Mutating a nanobody against a Bifidobacterium helix-turn-helix protein

The target is a helix-turn-helix domain-containing protein from Bifidobacterium.

Target sequence: MLFNMNELVHAGVNTNMKQWLADQHISYRALARILRISSSSVCKKVNGSVSWQADELHTLNRQFGLSADFVLGFCDKAKVLQPV

Starting nanobody, numbered sequentially rather than by an antibody scheme: QVQLQESGGGLVQAGGSLRLSCAASGSILRFGPDGWYRQAPGKQRELLASIFALGIIDYADSVKDRFTISRDNAKNTVYLQINSLKPEDTAVYYCNSMRFVRGGEIYKYWGQGTQVTVSS

Backbone model:
């Protein structure tokens, strides 16, 4: 059987984090500095190629209020509340 | 109930500088990023600079060398120093503050904007 690695890479996931960062206008370079990892690592993690580490999940929760379930894709979405 | 008010805009000649201020009132939140955006007529609002709770700052490439964001927590005020102004910098400048809460919920606050006009 032919195995097409390009299709697997491009079959990629619009992860919760990829969409969330776009919606909040947070660049991968800003997130990389917050997490103390490279921008390349952020790119791989938000595209679903590399798993998030436990300390990164903790930082995402502490700095952004995001649950691990949201970041790992186990639940639907963070929502934006309108100002009271 | 955060209210944001921009000030410091105006008319300036090309090559000039302005310092924009964004004063926050009400129960101010210090835990989310603050940002500056601008919107020229007929264009989409664009992010210029962000300052995060940890003091990490990020700039759009287009303004990186000319604009400086800073924050004075004692005054609940965020600043944008805009230098070497060009006519293409003419826009309404807006500040934004985000509050991140448990569960991934976000409150976003916007000011009313301040006009910056750069003459050649």
């Amino acid at each position: 059987m032919l195995f097409n690695m390009n299709e697997l890479v491009h079959a990629g996931v619009n992860t919760n984090m990829k969409q969330w960062l776009a919606d909040q206008h947070i660049s991968y370079r800003a997130l990389a500095r917050i997490l103390r990892i490279s921008s390349s690592s952020v790119c791989k993690k938000v595209n679903g190629s590399v798993s998030w580490q436990a300390d990164e999940l903790h930082t995402l929760n502490r700095q952004f209020g995001l649950s691990a379930d949201f970041v790992l894709g186990f639940c639907d979405k963070a929502k934006v509340l309108q100002p009271v | 109930q955060v209210q944001l008010q921009e000030s410091g805009g105006g008319l300036v000649q090309a090559g000039g500088s302005l310092r924009l201020s964004c004063a926050a009132s009400g129960s101010i939140l210090r835990f989310g990023p603050d940002g500056w955006y601008r919107q020229a007529p007929g264009k989409q609002r664009e992010l210029l600079a962000s300052i995060f709770a940890l003091g990490i700052i990020d700039y759009a490439d287009s303004v990186k060398d000319r604009f400086t964001i800073s924050r004075d927590n004692a005054k609940n005020t965020v600043y944008l120093q805009i230098n070497s102004l060009k006519p293409e910098d003419t826009a309404v400048y807006y500040c934004n503050s985000m509050r991140f809460v448990r569960g991934g919920e976000i409150y976003k606050y916007w000011g009313q904007g301040t006009q910056v006009t750069v003459s050649s």

All structures and binding effects here are model predictions, not experimental findings.

Step 1 makes F52L and I56L in CDR2 of the starting nanobody, our baseline, and the predicted effect is to reduce binding sharply. In the baseline, binder Phe52 rests against target Ile26, Ala30 and Ile34, and binder Ile56 against target Arg33 and Ile34. The variant cannot be placed reliably. Both mutations keep hydrophobic character, so this patch probably cares about shape too.

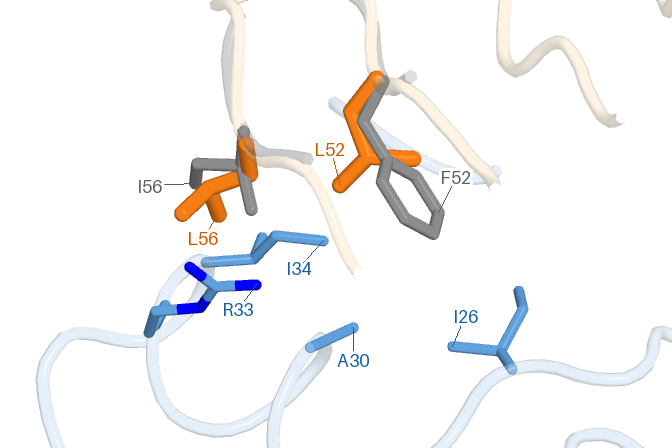
F52L and I56L laid onto the baseline pose, with old side chains gray, new ones orange, and target Ile26, Ala30, Arg33 and Ile34 blue. Here and below, any dashes link polar atoms that lie close in one sampled model; the discussion ignores those that don't recur across predictions.

Step 2 is R102F, which the model says likely diminishes binding. Binder Arg102, in CDR3, only grazes target Gly65, and the variant has no dependable pose, so the contacts leave the loss unexplained.

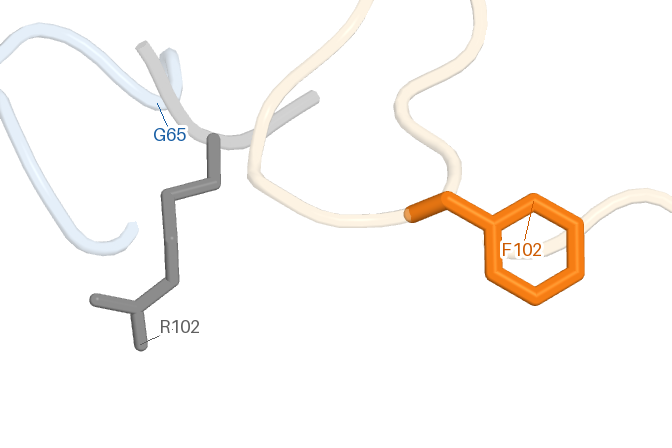
R102F laid onto the baseline pose, beside target Gly65.

In step 3, the binder bearing I56F and I106K is predicted to underperform the baseline badly. Binder Ile106, in CDR3, lies against target Trp20, Gln24 and Val80 and pairs its backbone with target Lys79 and Leu81. No clear binding mode emerges for the variant. Lysine may bring charge into a largely nonpolar site, or phenylalanine at 56 may crowd the target helix.

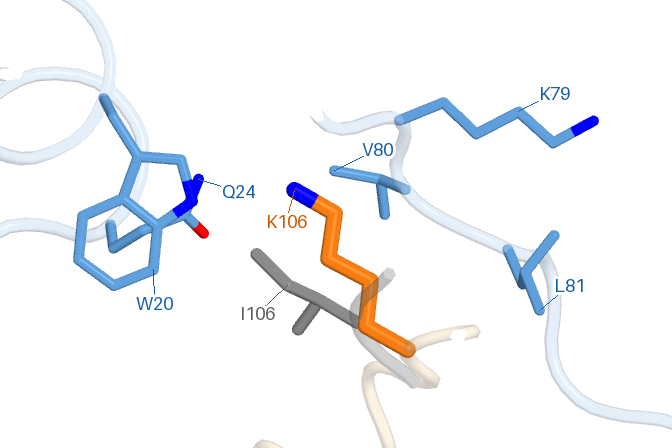
I106K laid onto the baseline pose, with target Trp20, Gln24, Lys79, Val80 and Leu81.

Step 4 combines V101I and Y109E in CDR3, and the modelled complex is likely much looser than the baseline's. Binder Val101 skims target Phe64 and Gly65, while binder Tyr109 sits on target Pro83. The new geometry is uncertain. Trading a ring against proline for a carboxylate is a plausible cost, but it is not tested alone.

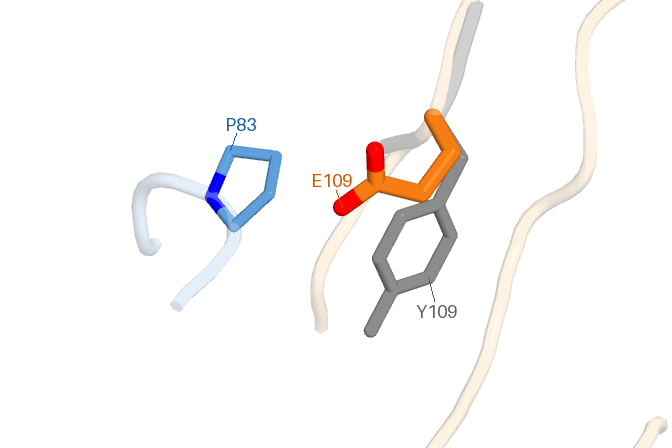
Y109E laid onto the baseline pose, beside target Pro83.

Step 5 builds F52L, Y59R and V101T into the baseline, giving a far weaker predicted binder. Binder Tyr59 hydrogen-bonds to target Arg29 through its backbone, which arginine could in principle also do, but the variant finds no convincing placement. Both variants containing F52L fare badly, which suggests, without isolating it, that the aromatic ring matters.

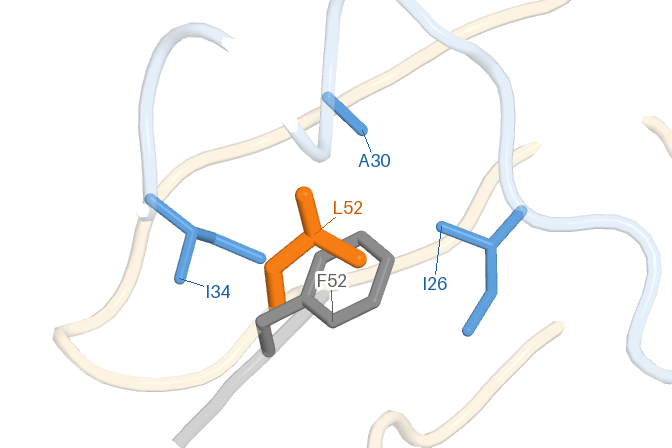
F52L laid onto the baseline pose, with target Ile26, Ala30 and Ile34.

Step 6 pairs M98R with Y107V, and the computed effect is to reduce binding. In the baseline's CDR3, Met98 leans on target Gln24 and Tyr107 on target Leu81. Valine may be too short to cover that leucine, though the variant's pose is too uncertain to tell. The starting design remains the baseline.

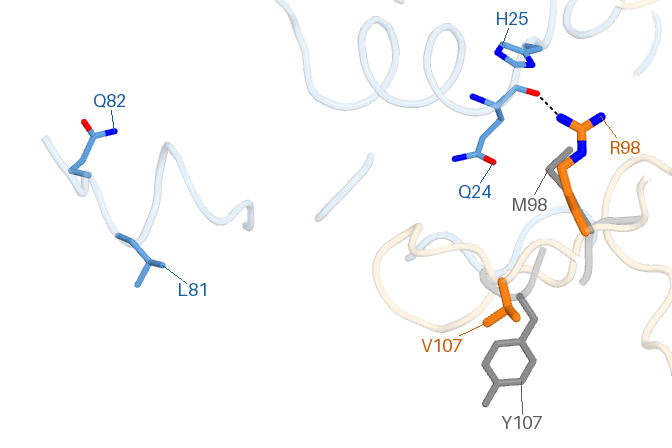
M98R and Y107V, with target Gln24, His25, Leu81 and Gln82.

Step 7 pairs M98R with I56V, which according to the model likely enhances binding. Binder Arg98 replaces methionine's packing with a hydrogen bond to the backbone of target Gln24. Binder Val56 keeps target Arg33 and Ile34 and adds Ala30, so a compact branched side chain seems to suit this helix. Arg98 is acceptable here, which casts suspicion on Y107V in step 6. Both mutations enter the baseline.

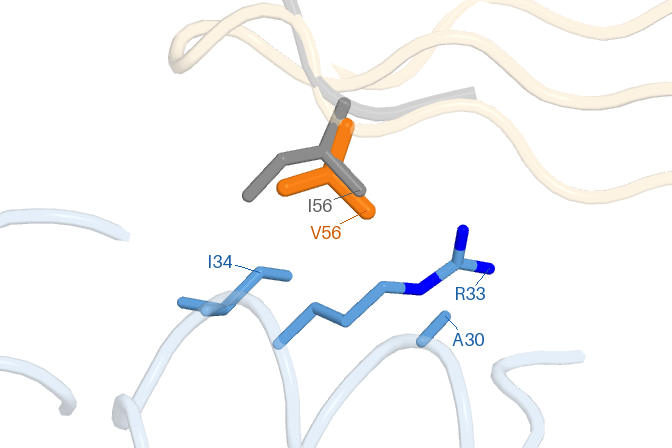
I56V, with target Ala30, Arg33 and Ile34.

In step 8, the binder bearing D58W is predicted to fall far below the baseline. Binder Asp58, in CDR2, hydrogen-bonds to target Ser27, lies against Arg29 and Ala30, and forms salt bridges with Arg29 and Arg33. The model cannot settle on a pose with tryptophan. A bulky neutral ring probably suits this positively charged site poorly.

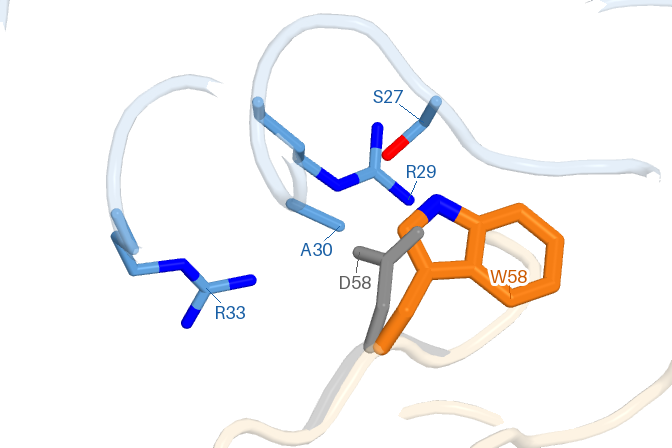
D58W laid onto the baseline pose, with target Ser27, Arg29, Ala30 and Arg33.

Step 9 makes G32N in CDR1, and the modelled complex is likely tighter than the baseline's. Binder Gly32 has no lasting contact with the target, whereas Asn32 hydrogen-bonds to both the side chain and the backbone of target Gln63. The gain plausibly comes from an amide reaching polar partners that glycine cannot. G32N is carried forward.

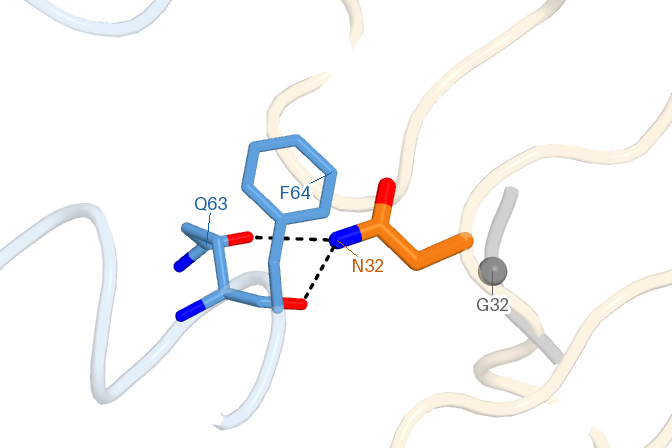
G32N, with target Gln63 and Phe64.

Step 10 builds I57T and V101L into the baseline, giving the stronger predicted binder. Binder Thr57 keeps isoleucine's backbone hydrogen bond to target Arg33. Binder Leu101 brushes target Phe64 as well as Gly65, while binder Val56 loses touch with target Ala30. These small shifts do not explain the gain. Both mutations are kept.

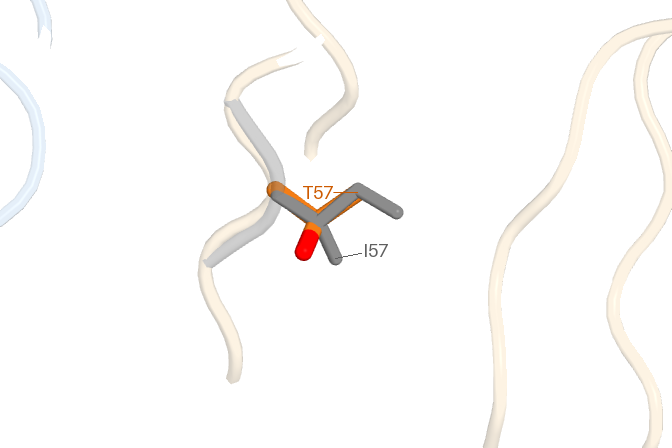
I57T, with no target residue close enough to be drawn.

Step 11 is G104L, and its expected effect is to reduce binding. Binder Gly104, in CDR3, makes a backbone-to-backbone hydrogen bond with target Gly65. Leucine loses that bond and instead lies against target Leu66, Phe70 and Ala78. Glycine may allow a close approach or a loop shape that is worth more than the added hydrophobic contact.

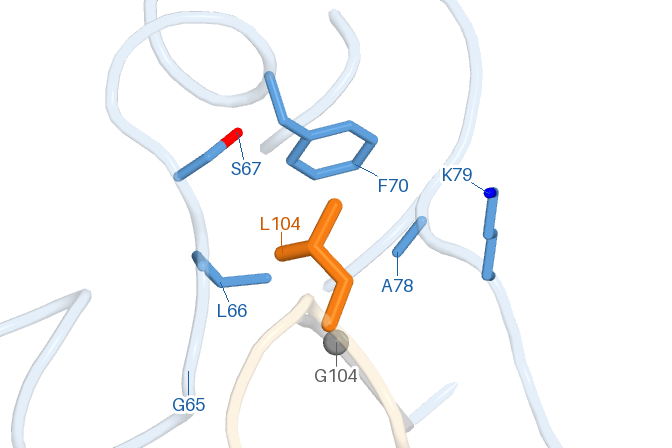
G104L, with target Gly65, Leu66, Phe70 and Ala78 among the residues drawn.

Step 12 is V56D, which the model says likely diminishes binding greatly. Binder Val56 sits against target Arg33 and Ile34, and the aspartate variant has no trustworthy pose. An acid near arginine may look attractive, but this position appears to need nonpolar packing.

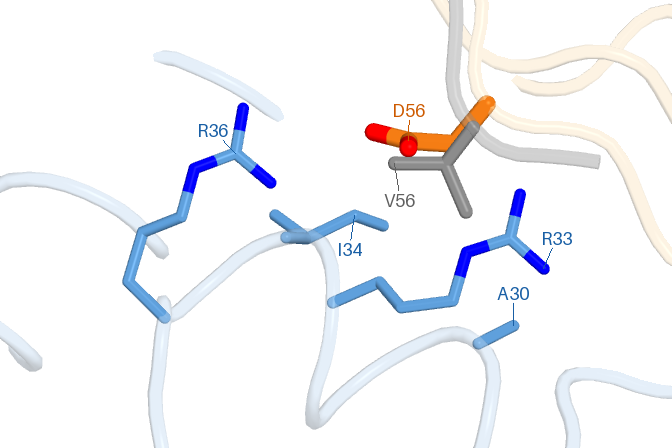
V56D, with target Ala30, Arg33, Ile34 and Arg36.

In step 13, the binder bearing R102A and G104L is computed to underperform the baseline by a wide margin. Binder residue 102 exchanges faint contacts with target Asn61 and Gly65 for packing against Leu81, and binder Gly103 gains a backbone bond to target Phe64. However, binder Leu104 again loses the Gly65 bond and only grazes target Val80. Binder Leu47 and Glu105 also part from target His25 and Leu81, respectively. The loop seems to settle into a poorer arrangement.

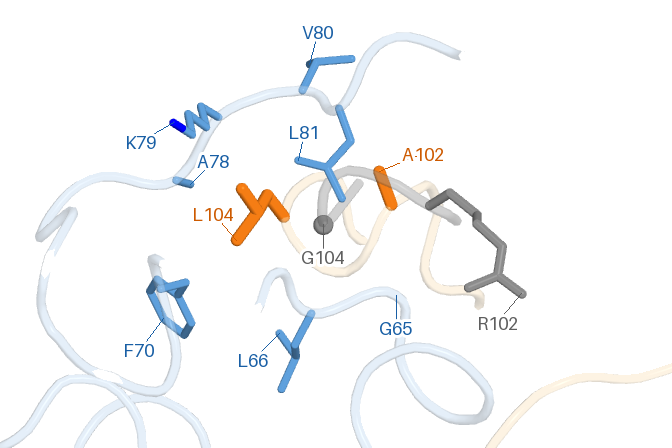
G104L and R102A, with target residues including Gly65, Val80 and Leu81.

Step 14 combines R30S and P33W in CDR1 with Y107D in CDR3, and the modelled complex is likely tighter than the baseline's. Binder residue 30 has no stable contact before or after, Trp33 just reaches target Ile26, and Asp107 gives up tyrosine's now faint contacts with target Leu81 and Pro83. Elsewhere, binder Leu54 gains packing with target Ile34, binder Ile106 with target Trp20, and binder Lys108 gains a hydrogen bond to target Gln24. Binder Asn32 loses its bonds to target Gln63, and binder Phe100 its contact with target Gln24. The benefit may come from a resettling of the interface, and no single mutation can be credited. All three join the baseline.

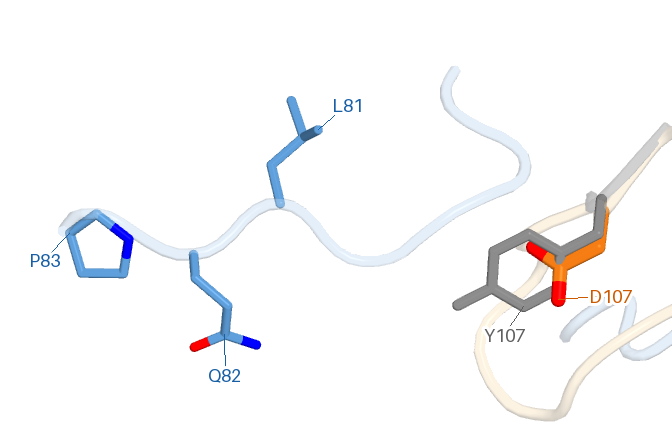
Y107D, with target Leu81, Gln82 and Pro83.

Step 15 builds D58Q and K108N into the baseline, giving a much weaker predicted binder. Binder Gln58 still bonds to target Ser27 and adds bonds to the backbone of His25 and Ser27, but the salt bridge and packing with Arg29 disappear, as does binder Tyr59's bond to that arginine. Binder Asn108 loses lysine's bond to target Gln24. Together with step 8, this suggests that negative charge at 58 matters, although K108N may share the blame.

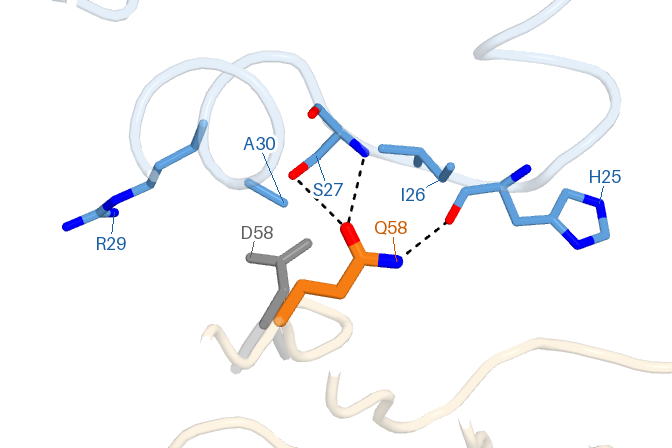
D58Q, with target His25, Ile26, Ser27, Arg29 and Ala30.

Step 16 makes L54V and F100Y, which together do essentially nothing to predicted binding. The shorter binder Val54 retains only light contact with target Ile34 and Gln63. Binder Tyr100 keeps phenylalanine's packing with target Trp20 and Phe64 and adds Gln24, while binder Lys108 loses its bond to that glutamine. The mutations may each be neutral or may offset one another, and neither is kept.

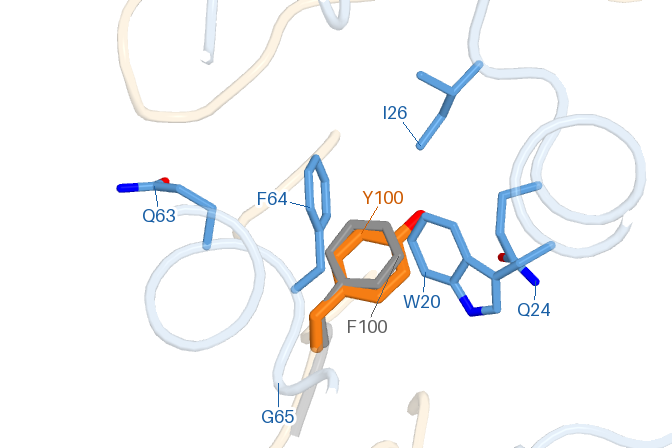
F100Y, with target residues including Trp20, Gln24 and Phe64.

The best design is the baseline reached in step 14, carrying R30S, G32N, P33W, I56V, I57T, M98R, V101L and Y107D. It is predicted to bind far better than the start, and its interface is modelled with confidence.

Final sequence: QVQLQESGGGLVQAGGSLRLSCAASGSILSFNWDGWYRQAPGKQRELLASIFALGVTDYADSVKDRFTISRDNAKNTVYLQINSLKPEDTAVYYCNSRRFLRGGEIDKYWGQGTQVTVSS

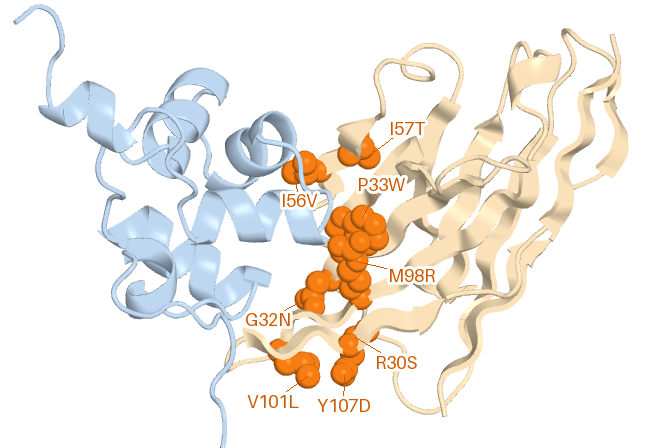
The whole final complex, with the target pale blue, the binder pale orange, and side chains that differ from the start as orange spheres.

The predictions favor a binder that holds this target mainly through CDR2 and CDR3, with framework Tyr37 and Leu47 against target His25. In CDR2, they favor well-fitted nonpolar side chains around target Ile26, Ala30 and Ile34: probably an aromatic ring at 52, an aliphatic residue at 54 and a compact valine at 56. Alongside these, they favor aspartate at 58 facing target Ser27 and Arg29, while the backbones of binder residues 57 and 59 bond to target Arg33 and Arg29.

In CDR3, they favor an aromatic residue at 100 against target Trp20 and Phe64, glycine at 104 for the backbone bond to target Gly65, a hydrophobic residue at 106 against target Trp20, and long hydrogen-bond donors at 98 and 108 near target Gln24. They disfavor an acid at 56, a bulky neutral residue at 58, phenylalanine at 102 and leucine at 104. Leucine at 52, glutamine at 58, lysine at 106 and glutamate at 109 also look best avoided, though that evidence comes only from combined mutations.